# Mutations in a minibinder against Cmr5

The target is the CRISPR type III-B/RAMP module-associated protein Cmr5 from Bacillaceae.

Target sequence: MKSLDAHYANIALQSIQELEKSDEAFKTSFGSLCHQFPSMVRLNGLRLTVAFYESKKENTAHARYLAGLKAALGVSISANDIPERGAEYRRMTEQALRASIWFKRYAEAILKCSPTSEPVREGDV

Starting binder sequence: MLKKEIREMLEKLLKEAEENKGADDLETKKRLFRKMMLESAKMMKKVKKDEEYDFLIAVQNIVFDPEEISIEERIEKLKKLLENN

Predicted structure:
């Protein structure tokens, strides 16, 4: 029987390999989201994090990340469909965090995207 | 029993890690672990058995273990994983 981590890793790998031919700006944005998502969930909770990602326009890195996460979890993770609290919310959050680790790992290894150690200042870019 | 190709992949990666275990610079450490992740991921595309997937997941968990452990300790964990399979 394939473990949950093996399933999450396989889907995350497929998602990121599909992006390898995308332009560098898109890959950088996607990689940044991969690194940020687990931290945002820990700080703000799953519902608010998903709502934030959903607020972005179609065909953005945010939309692509959520599509990959939905594929890994095998369920809808729209903010409207996420339970507000309780055991199901905590289980869903744990699963999202576990899956997100594999997106982060492959973003670093394949897209060469690491957490920024020196944030880009607005005036510099 | 591990497929010979998977065993040989990890043995080559471990040999390279041993040759670099004295390096303290971040770029060398990142390059080594990135290579291990990439080679494991490439192998995941070739395997079909659940036990082979689970072995490769275990390798990747050791390489990017969120707990802070030394490179030498990660090498030892990988060697033990290989010996047990």
């Amino acid at each position: 029987m394939k473990s949950l981590d093996a399933h999450y890793a396989n889907i995350a790998l497929q998602s990121i390999q599909e992006l390898e031919k995308s332009d560098e700006a898109f890959k950088t944005s996607f990689g940044s989201l991969c690194h940020q998502f687990p931290s945002m969930v820990r700080l703000n909770g799953l519902r608010l994090t998903v709502a934030f990602y959903e607020s972005k326009k179609e065909n953005t890195a945010h939309a692509r990340y959520l599509a990959g996460l939905k594929a890994a979890l095998g369920v809808s993770i729209s903010a409207n469909d996420i339970p507000e609290r309780g055991a199901e919310y905590r289980r869903m959050t744990e699963q999202a965090l576990r899956a997100s680790i594999w997106f982060k790992r492959y973003a670093e290894a394949i897209l060469k995207c690491s957490p920024t150690s020196e944030p880009v200042r607005e005036g510099d870019v | 029993m591990l497929k010979k190709e998977i065993r040989e992949m990890l043995e080559k990666l471990l040999k390279e890690a041993e040759e670099n275990k004295g390096a303290d610079d971040l770029e060398t450490k990142k390059r080594l672990f990135r290579k291990m992740m990439l080679e494991s991921a490439k192998m995941m595309k070739k395997v079909k058995k659940d036990e082979e997937y689970d072995f490769l997941i275990a390798v990747q968990n050791i390489v990017f273990d969120p707990e802070e452990i030394s490179i030498e300790e990660r090498i030892e964990k990988l060697k033990k994983l290989l010996e047990n399979n």

Every structure and binding outcome described here comes from computation, with no experimental measurement behind it.

## 1. K45M and I57F

Binder K45, in helix 2, rests against target Q17, while I57, in helix 3, packs against target D5, A6 and W102. With K45M and I57F, the design comes out far behind in the prediction, so the starting sequence remains the working design. No reliable pose emerges. Phenylalanine may be too bulky at position 57, but the two mutations cannot be separated.

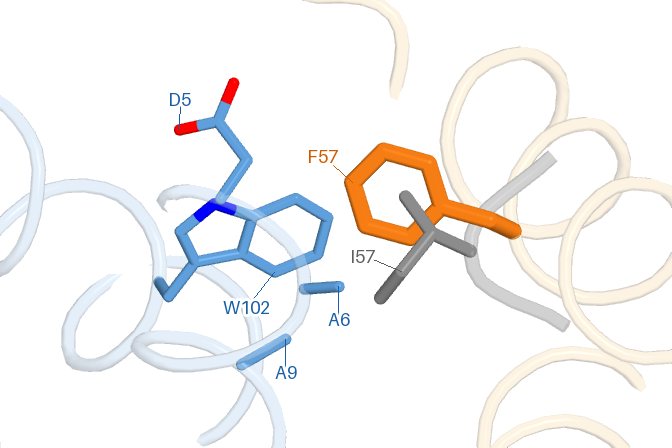
I57F beside target D5, A6, A9 and W102, with the old side chain gray, the new one orange and target residues blue. Each close-up shows one of several predicted models, with close polar atoms joined by dashes; the discussion ignores those that don't recur across predictions.

## 2. K45Y and F64Y

Tyrosines replace binder K45, which touches target Q17, and F64 in helix 3, which lies against target R105 and E108. The pair is predicted to be tolerated, with about the same result, and is not kept. Y45 reaches target L13 as well as Q17, whereas Y64 retains only target R105. Both sites appear to have room for an aromatic ring.

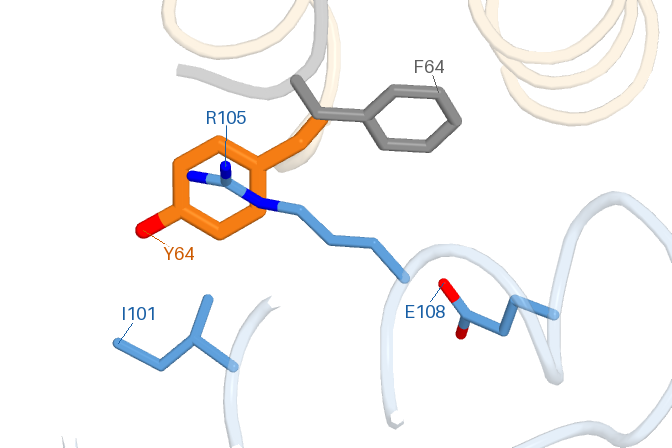
F64Y with target I101, R105 and E108.

## 3. R34Y and A41F

R34Y and A41F alter helix 2, where binder R34 contacts target A109 and binder A41 contacts target L13. The modelled interaction gets much weaker, and the working design stands. The binder cannot be placed with confidence, so crowding by either new ring is only a possible explanation.

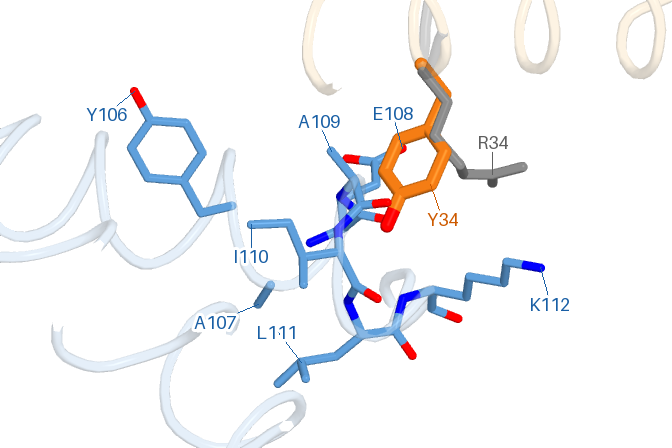
R34Y, overlaid on the earlier design's pose, with target Y106 through K112.

## 4. M44Q, D54N, I57W and Q60W

Binder M44, in helix 2, touches target A9 and N10. In helix 3, D54 hydrogen-bonds to target S3, I57 meets target D5, A6 and W102, and Q60 lies against target W102 while hydrogen-bonding to Y106. Together, M44Q, D54N, I57W and Q60W are predicted to be severely damaging and are discarded. There is no dependable pose to inspect. Two tryptophans might overfill the space around target W102, though no single mutation can be blamed.

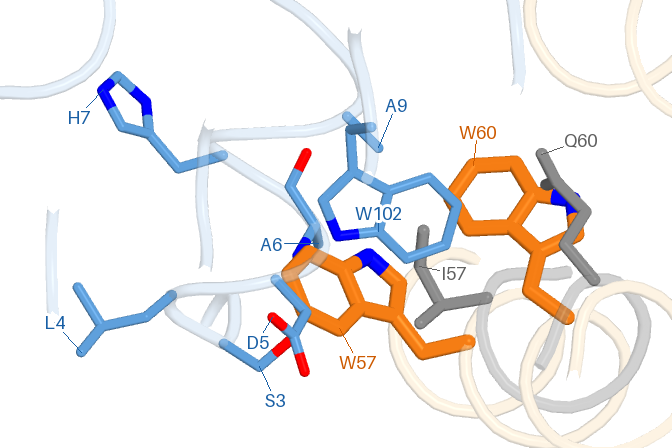
I57W and Q60W, overlaid on the earlier design's pose, near target S3, D5, A6, A9 and W102.

## 5. A41I and F64Y

A41I enlarges the binder side chain facing target L13, and F64Y adds a hydroxyl to the ring beside target R105 and E108. This design comes out ahead in the prediction and becomes the working design.

I41 spans target L13, Y106 and I110. Y64 keeps its neighbours and adds a backbone hydrogen bond with target R105, while binder M44 loses target A9. Fuller coverage of a hydrophobic patch by isoleucine plausibly explains the gain, especially as F64Y brings no net benefit in design 2, but neither mutation is tested alone.

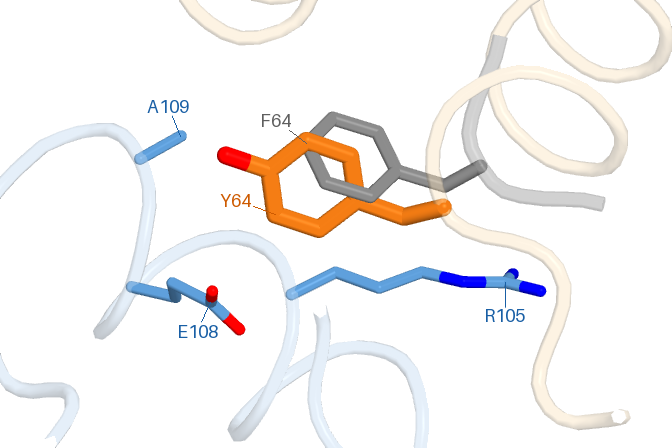
F64Y with target R105, E108 and A109.

## 6. M44F and Y53Q

Binder M44 now only grazes target L13 and Y106, while Y53, in helix 3, touches target K2 and A6 and hydrogen-bonds to N10. With M44F and Y53Q, the modelled interaction gets stronger, and both are carried forward.

F44 settles against target A9 and N10, and the smaller Q53 preserves the N10 hydrogen bond. Binder L38 and K45 also gain contact with target I110 and L13, respectively. A rigid ring may seat helix 2 better than flexible methionine does, although Y53Q could share the credit.

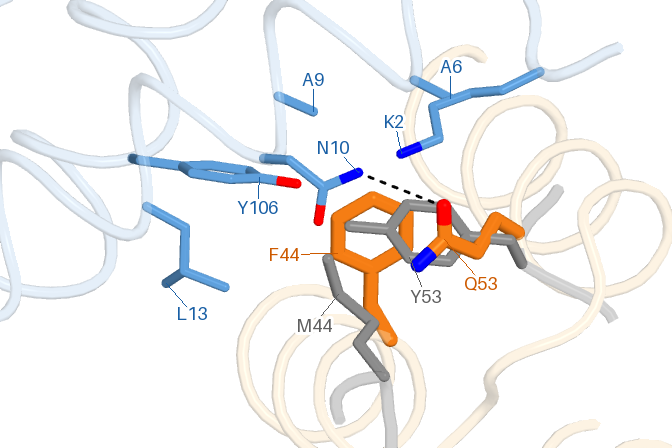
Y53Q and M44F with target K2, A6, A9, N10, L13 and Y106.

## 7. E27L, K30R, L38T and D54H

E27L and K30R change helix 2 residues with no lasting target contact. L38T replaces a leucine lying against target A109 and I110, and D54H replaces an aspartate hydrogen-bonded to the side chain and backbone of target S3. The design falls far behind in the prediction and is dropped.

T38 makes no stable contact, and binder R34 and M37 lose target A109. H54 touches target K2 and S3 but keeps only the backbone hydrogen bond, while R30 reaches target V120 and V125. A looser hold around target A109 is a likely contributor, since threonine is shorter and more polar than leucine.

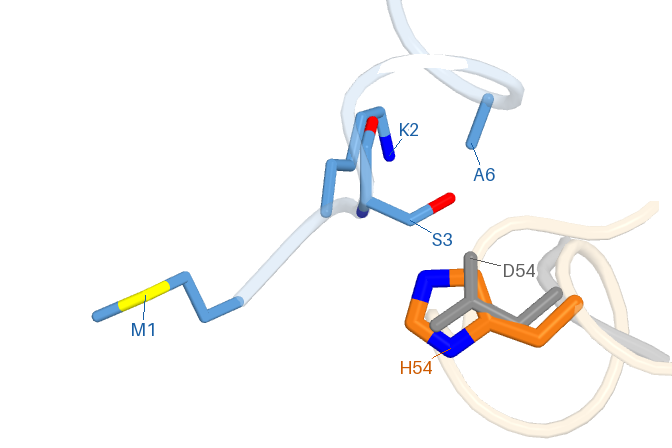
D54H with target M1, K2, S3 and A6.

## 8. K30R and Q60L

Binder K30 has no regular partner, whereas Q60 lies against target W102 and Y106 and hydrogen-bonds to the latter. Combining K30R with Q60L is predicted to be strongly damaging, leaving the working design unchanged. R30 merely brushes target S114, and L60 retains only target W102. Hydrogen bonds from binder Q53 to target N10 and from binder D54 to the target S3 backbone also disappear. Leucine's inability to bond with the tyrosine hydroxyl may underlie the loss.

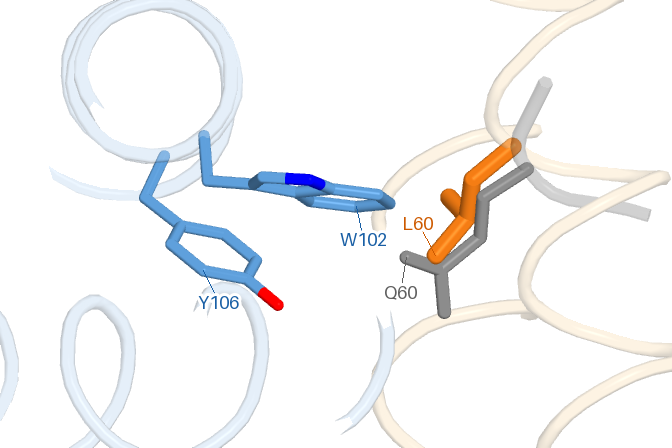
Q60L with target W102 and Y106.

## 9. R34H, K45Q, D54N and Y64F

Binder R34 hydrogen-bonds to the target A109 backbone and touches target K112, and K45 rests on target L13. D54 bonds to target S3, and Y64 meets target R105 through packing and a backbone hydrogen bond. The set R34H, K45Q, D54N and Y64F is predicted to be advantageous and enters the working design.

In a shifted pose, H34 keeps the bond to target A109, Q45 adds one to target Q17, and N54 bonds to the target M1 backbone as well as S3. The restored F64 lies against target R105 and A109. The new bonds, and removal of a positive charge near target K112, may outweigh losses such as the bond from binder Q53 to target N10. Individual contributions are unresolved.

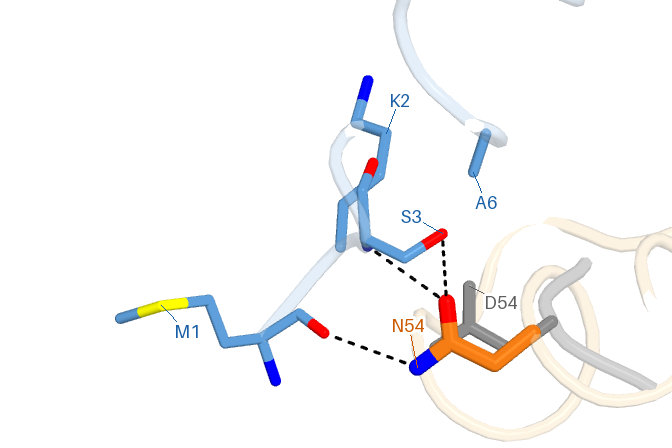
D54N with target M1, K2, S3 and A6.

## 10. F44Y and F64Y

F44Y and F64Y add hydroxyls to two binder rings, the first against target A9 and N10 and the second against target R105 and A109. The modelled interaction becomes much weaker, so both phenylalanines stay.

Y44 hydrogen-bonds to target N10 and the A6 backbone but leaves A9, and Y64 trades target A109 for a backbone bond with R105. The pose moves, breaking the bonds from binder H34 and Q45 to target A109 and Q17. Since earlier working designs accommodate Y64, displacement by the Y44 hydroxyl is the likelier cause.

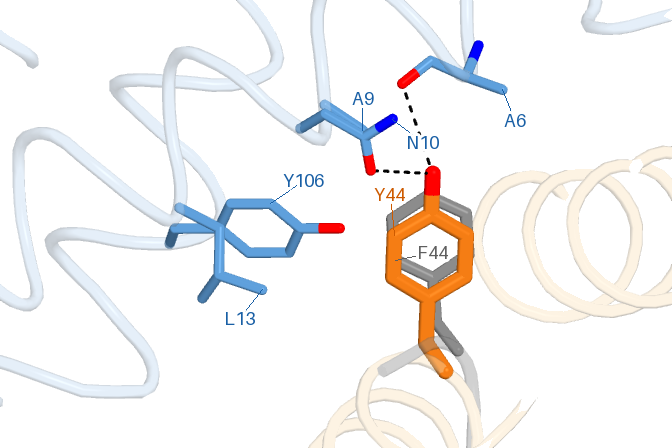
F44Y with target A6, A9, N10, L13 and Y106.

## 11. H34Y and D50V

Binder H34 hydrogen-bonds to the backbone of target A109, and D50, in helix 3, to that of target M1 and K2. H34Y with D50V comes out far behind in the prediction and is not retained. The binder shifts, with Y34 bonding to target E108 instead and V50 touching target M1 and K2 without hydrogen bonds. Losing backbone anchors at both ends of the interface probably costs more than the added packing elsewhere returns.

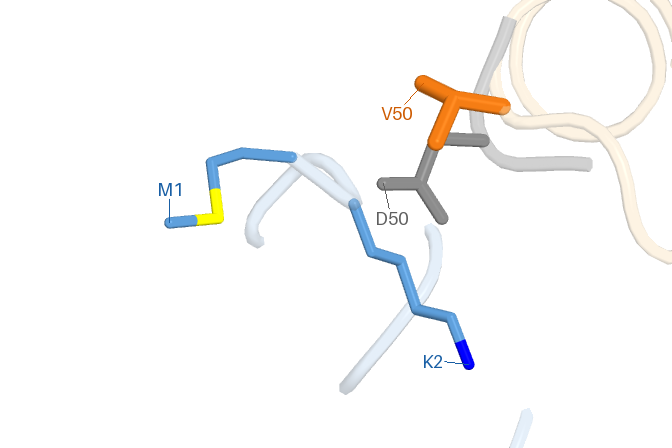
D50V with target M1 and K2.

## 12. K30R and R31K

K30R and R31K swap two basic residues in binder helix 2, neither of which consistently touches the target. The prediction is essentially level, and the working design stays as it is. Both new side chains remain unengaged, as might be expected of charge-preserving changes outside the interface. Binder D50 loses its bond to the target M1 backbone without evident cost.

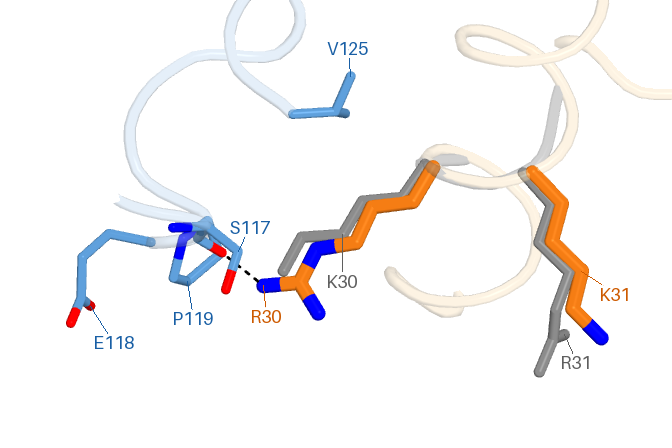
K30R and R31K, with the old binder overlaid on the new pose, and target S117, E118, P119 and V125.

## 13. K30R and Q60L

K30R and Q60L are now applied to the working design from design 9, where binder K30 is unengaged and Q60 touches target W102 and hydrogen-bonds to Y106. The modelled interaction gets weaker, and neither is kept. R30 finds no stable partner, while L60 keeps target W102 but lacks the Y106 bond. Binder Q53 regains its bond to target N10. Because K30R is tolerated in design 12, Q60L is the probable cause.

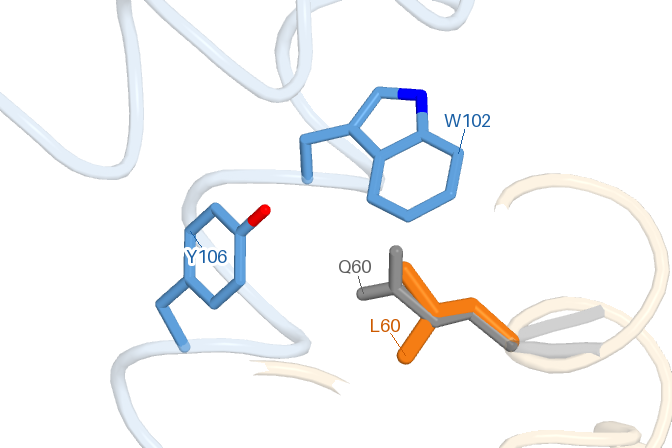
Q60L beside target W102 and Y106.

## 14. Q45G, Q53Y, N54D and N61D

Binder Q45 contacts target L13 and Q17, and Q53 skims target K2, A6 and N10. N54 hydrogen-bonds to target M1 and S3, and N61, also in helix 3, to target R105. Introducing Q45G, Q53Y, N54D and N61D is predicted to be highly damaging, and the set is rejected. Without a trustworthy pose, contacts cannot explain the result. Glycine removes a side chain and tends to destabilize helices, which may contribute.

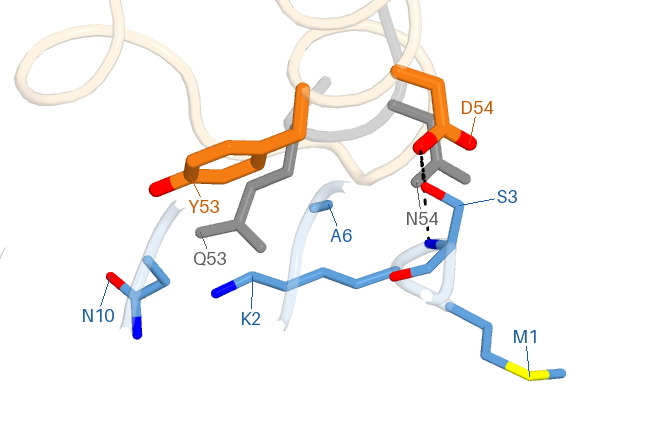
N54D and Q53Y with target M1, K2, S3, A6 and N10.

## 15. Q60L and V63I

Q60L replaces the binder glutamine that meets target W102 and Y106, and V63I enlarges a helix 3 residue with no persistent contact. The design ends up far behind in the prediction and is set aside. L60 touches only target W102, I63 stays unengaged, and binder I41 and F64 lose target I110 and A109, respectively. Every design containing Q60L falls behind, suggesting that the hydrogen bond to target Y106 matters.

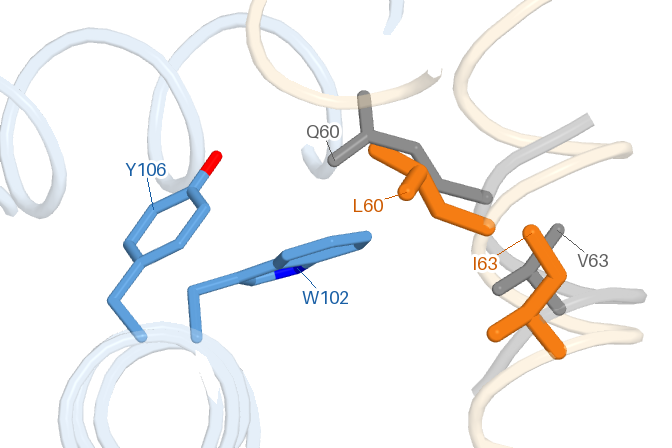
Q60L and V63I with target W102 and Y106.

## 16. F44M, Q53Y, N54D and I62L

F44M, Q53Y and N54D restore starting residues, while I62L changes a helix 3 position without a steady partner. Beforehand, binder F44 rests on target A9 and N10, Q53 lightly contacts target K2, A6 and N10, and N54 bonds to target M1 and S3. The modelled interaction gets far weaker, and the working design holds.

Y53 packs more closely and bonds to target N10, but M44 only grazes target L13 and Y106, and D54 lacks the bond to target M1. As the pose shifts, binder H34 and M37 lose target A109. The result is consistent with F44 and N54 helping to position the binder.

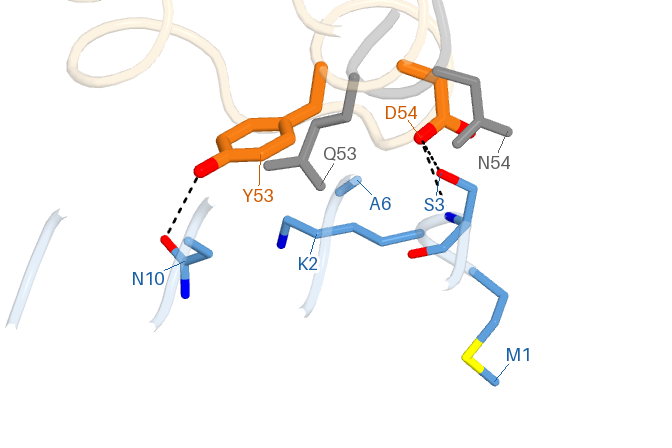
N54D and Q53Y beside target M1, K2, S3, A6 and N10.

## 17. I41A, I57V, N61D and F64L

Three mutations shrink binder side chains: I41A against target L13, Y106 and I110, I57V against target D5, A6 and W102, and F64L against target R105 and A109. N61D puts a charge on the residue hydrogen-bonded to target R105. The combination is predicted to be very damaging and is not adopted.

In a shifted pose, A41 scarcely reaches target L13 and L64 loses target A109, although V57 keeps its partners. D61 forms a salt bridge with target R105, which apparently cannot make up for the reduced hydrophobic packing.

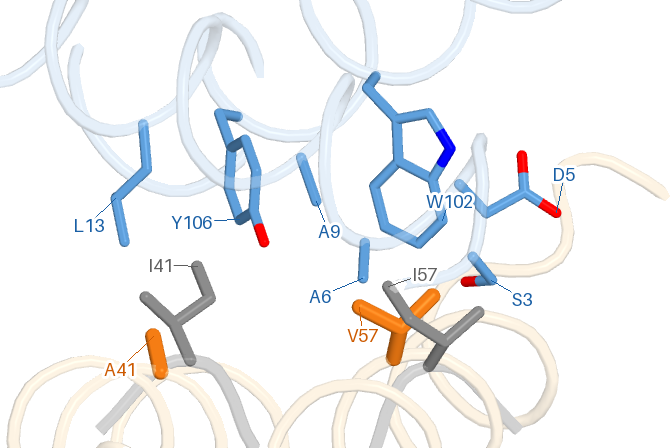
I57V and I41A with target D5, A6, L13, W102 and Y106.

## 18. K30R and I57V

K30R changes an unengaged binder lysine, and I57V trims the side chain lying against target D5, A6 and W102. The pair is predicted to be tolerated, with no clear gain or loss, and is not carried forward. Despite a shift in pose, V57 holds the same partners, and R30 just brushes target E118. Valine seems sufficient here, which points to the other mutations as the source of the loss in design 17.

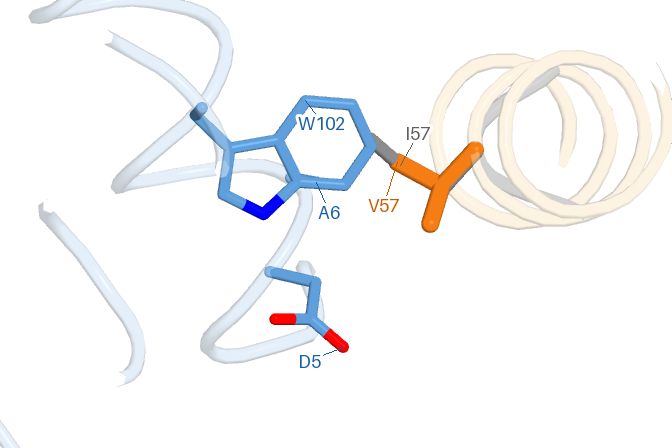
I57V, with the old binder overlaid on the new pose, and target D5, A6 and W102.

## What the predictions favor

Design 9 is the best overall and comes out far ahead of the start in the prediction, with a confidently modelled interface. It carries R34H, A41I, M44F, K45Q, Y53Q and D54N.

Final binder sequence: MLKKEIREMLEKLLKEAEENKGADDLETKKRLFHKMMLESIKMFQKVKKDEEQNFLIAVQNIVFDPEEISIEERIEKLKKLLENN

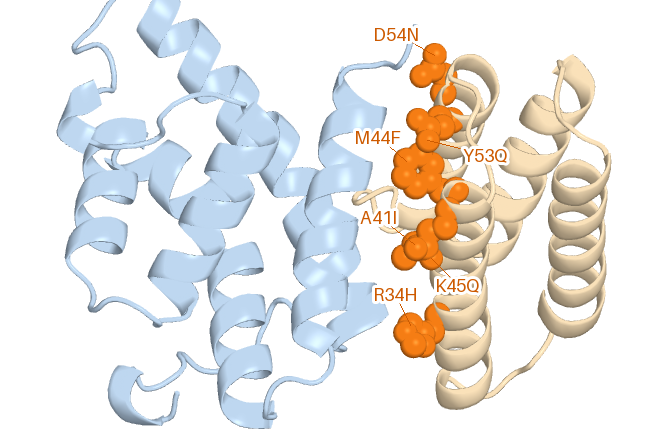
The whole final complex, with the target pale blue, the binder pale orange and side chains that differ from the start as orange spheres.

The predictions favor a closely fitted hydrophobic centre. On the binder, this means isoleucine at 41 against target L13, Y106 and I110, phenylalanine at 44 against target A9 and N10, and isoleucine or valine at 57 against target D5, A6 and W102. Binder M37 and L38 cover target A109, and an aromatic ring at 64 lies along target R105.

Around that centre, they favor hydrogen-bonding side chains: binder H34 to the target A109 backbone, Q45 to target Q17, D50 and N54 to the target's first three residues, Q60 to target Y106, and N61 to target R105. Conservative changes at binder positions 30 and 31 offer no predicted benefit.

The clearest substitution to avoid is leucine at 60. Designs with large aromatics at 41 or 57, tyrosine at 34 or 44, threonine at 38, glycine at 45 or valine at 50 also fall far behind in the prediction. Because every design changes several residues, these preferences are inferred from combinations.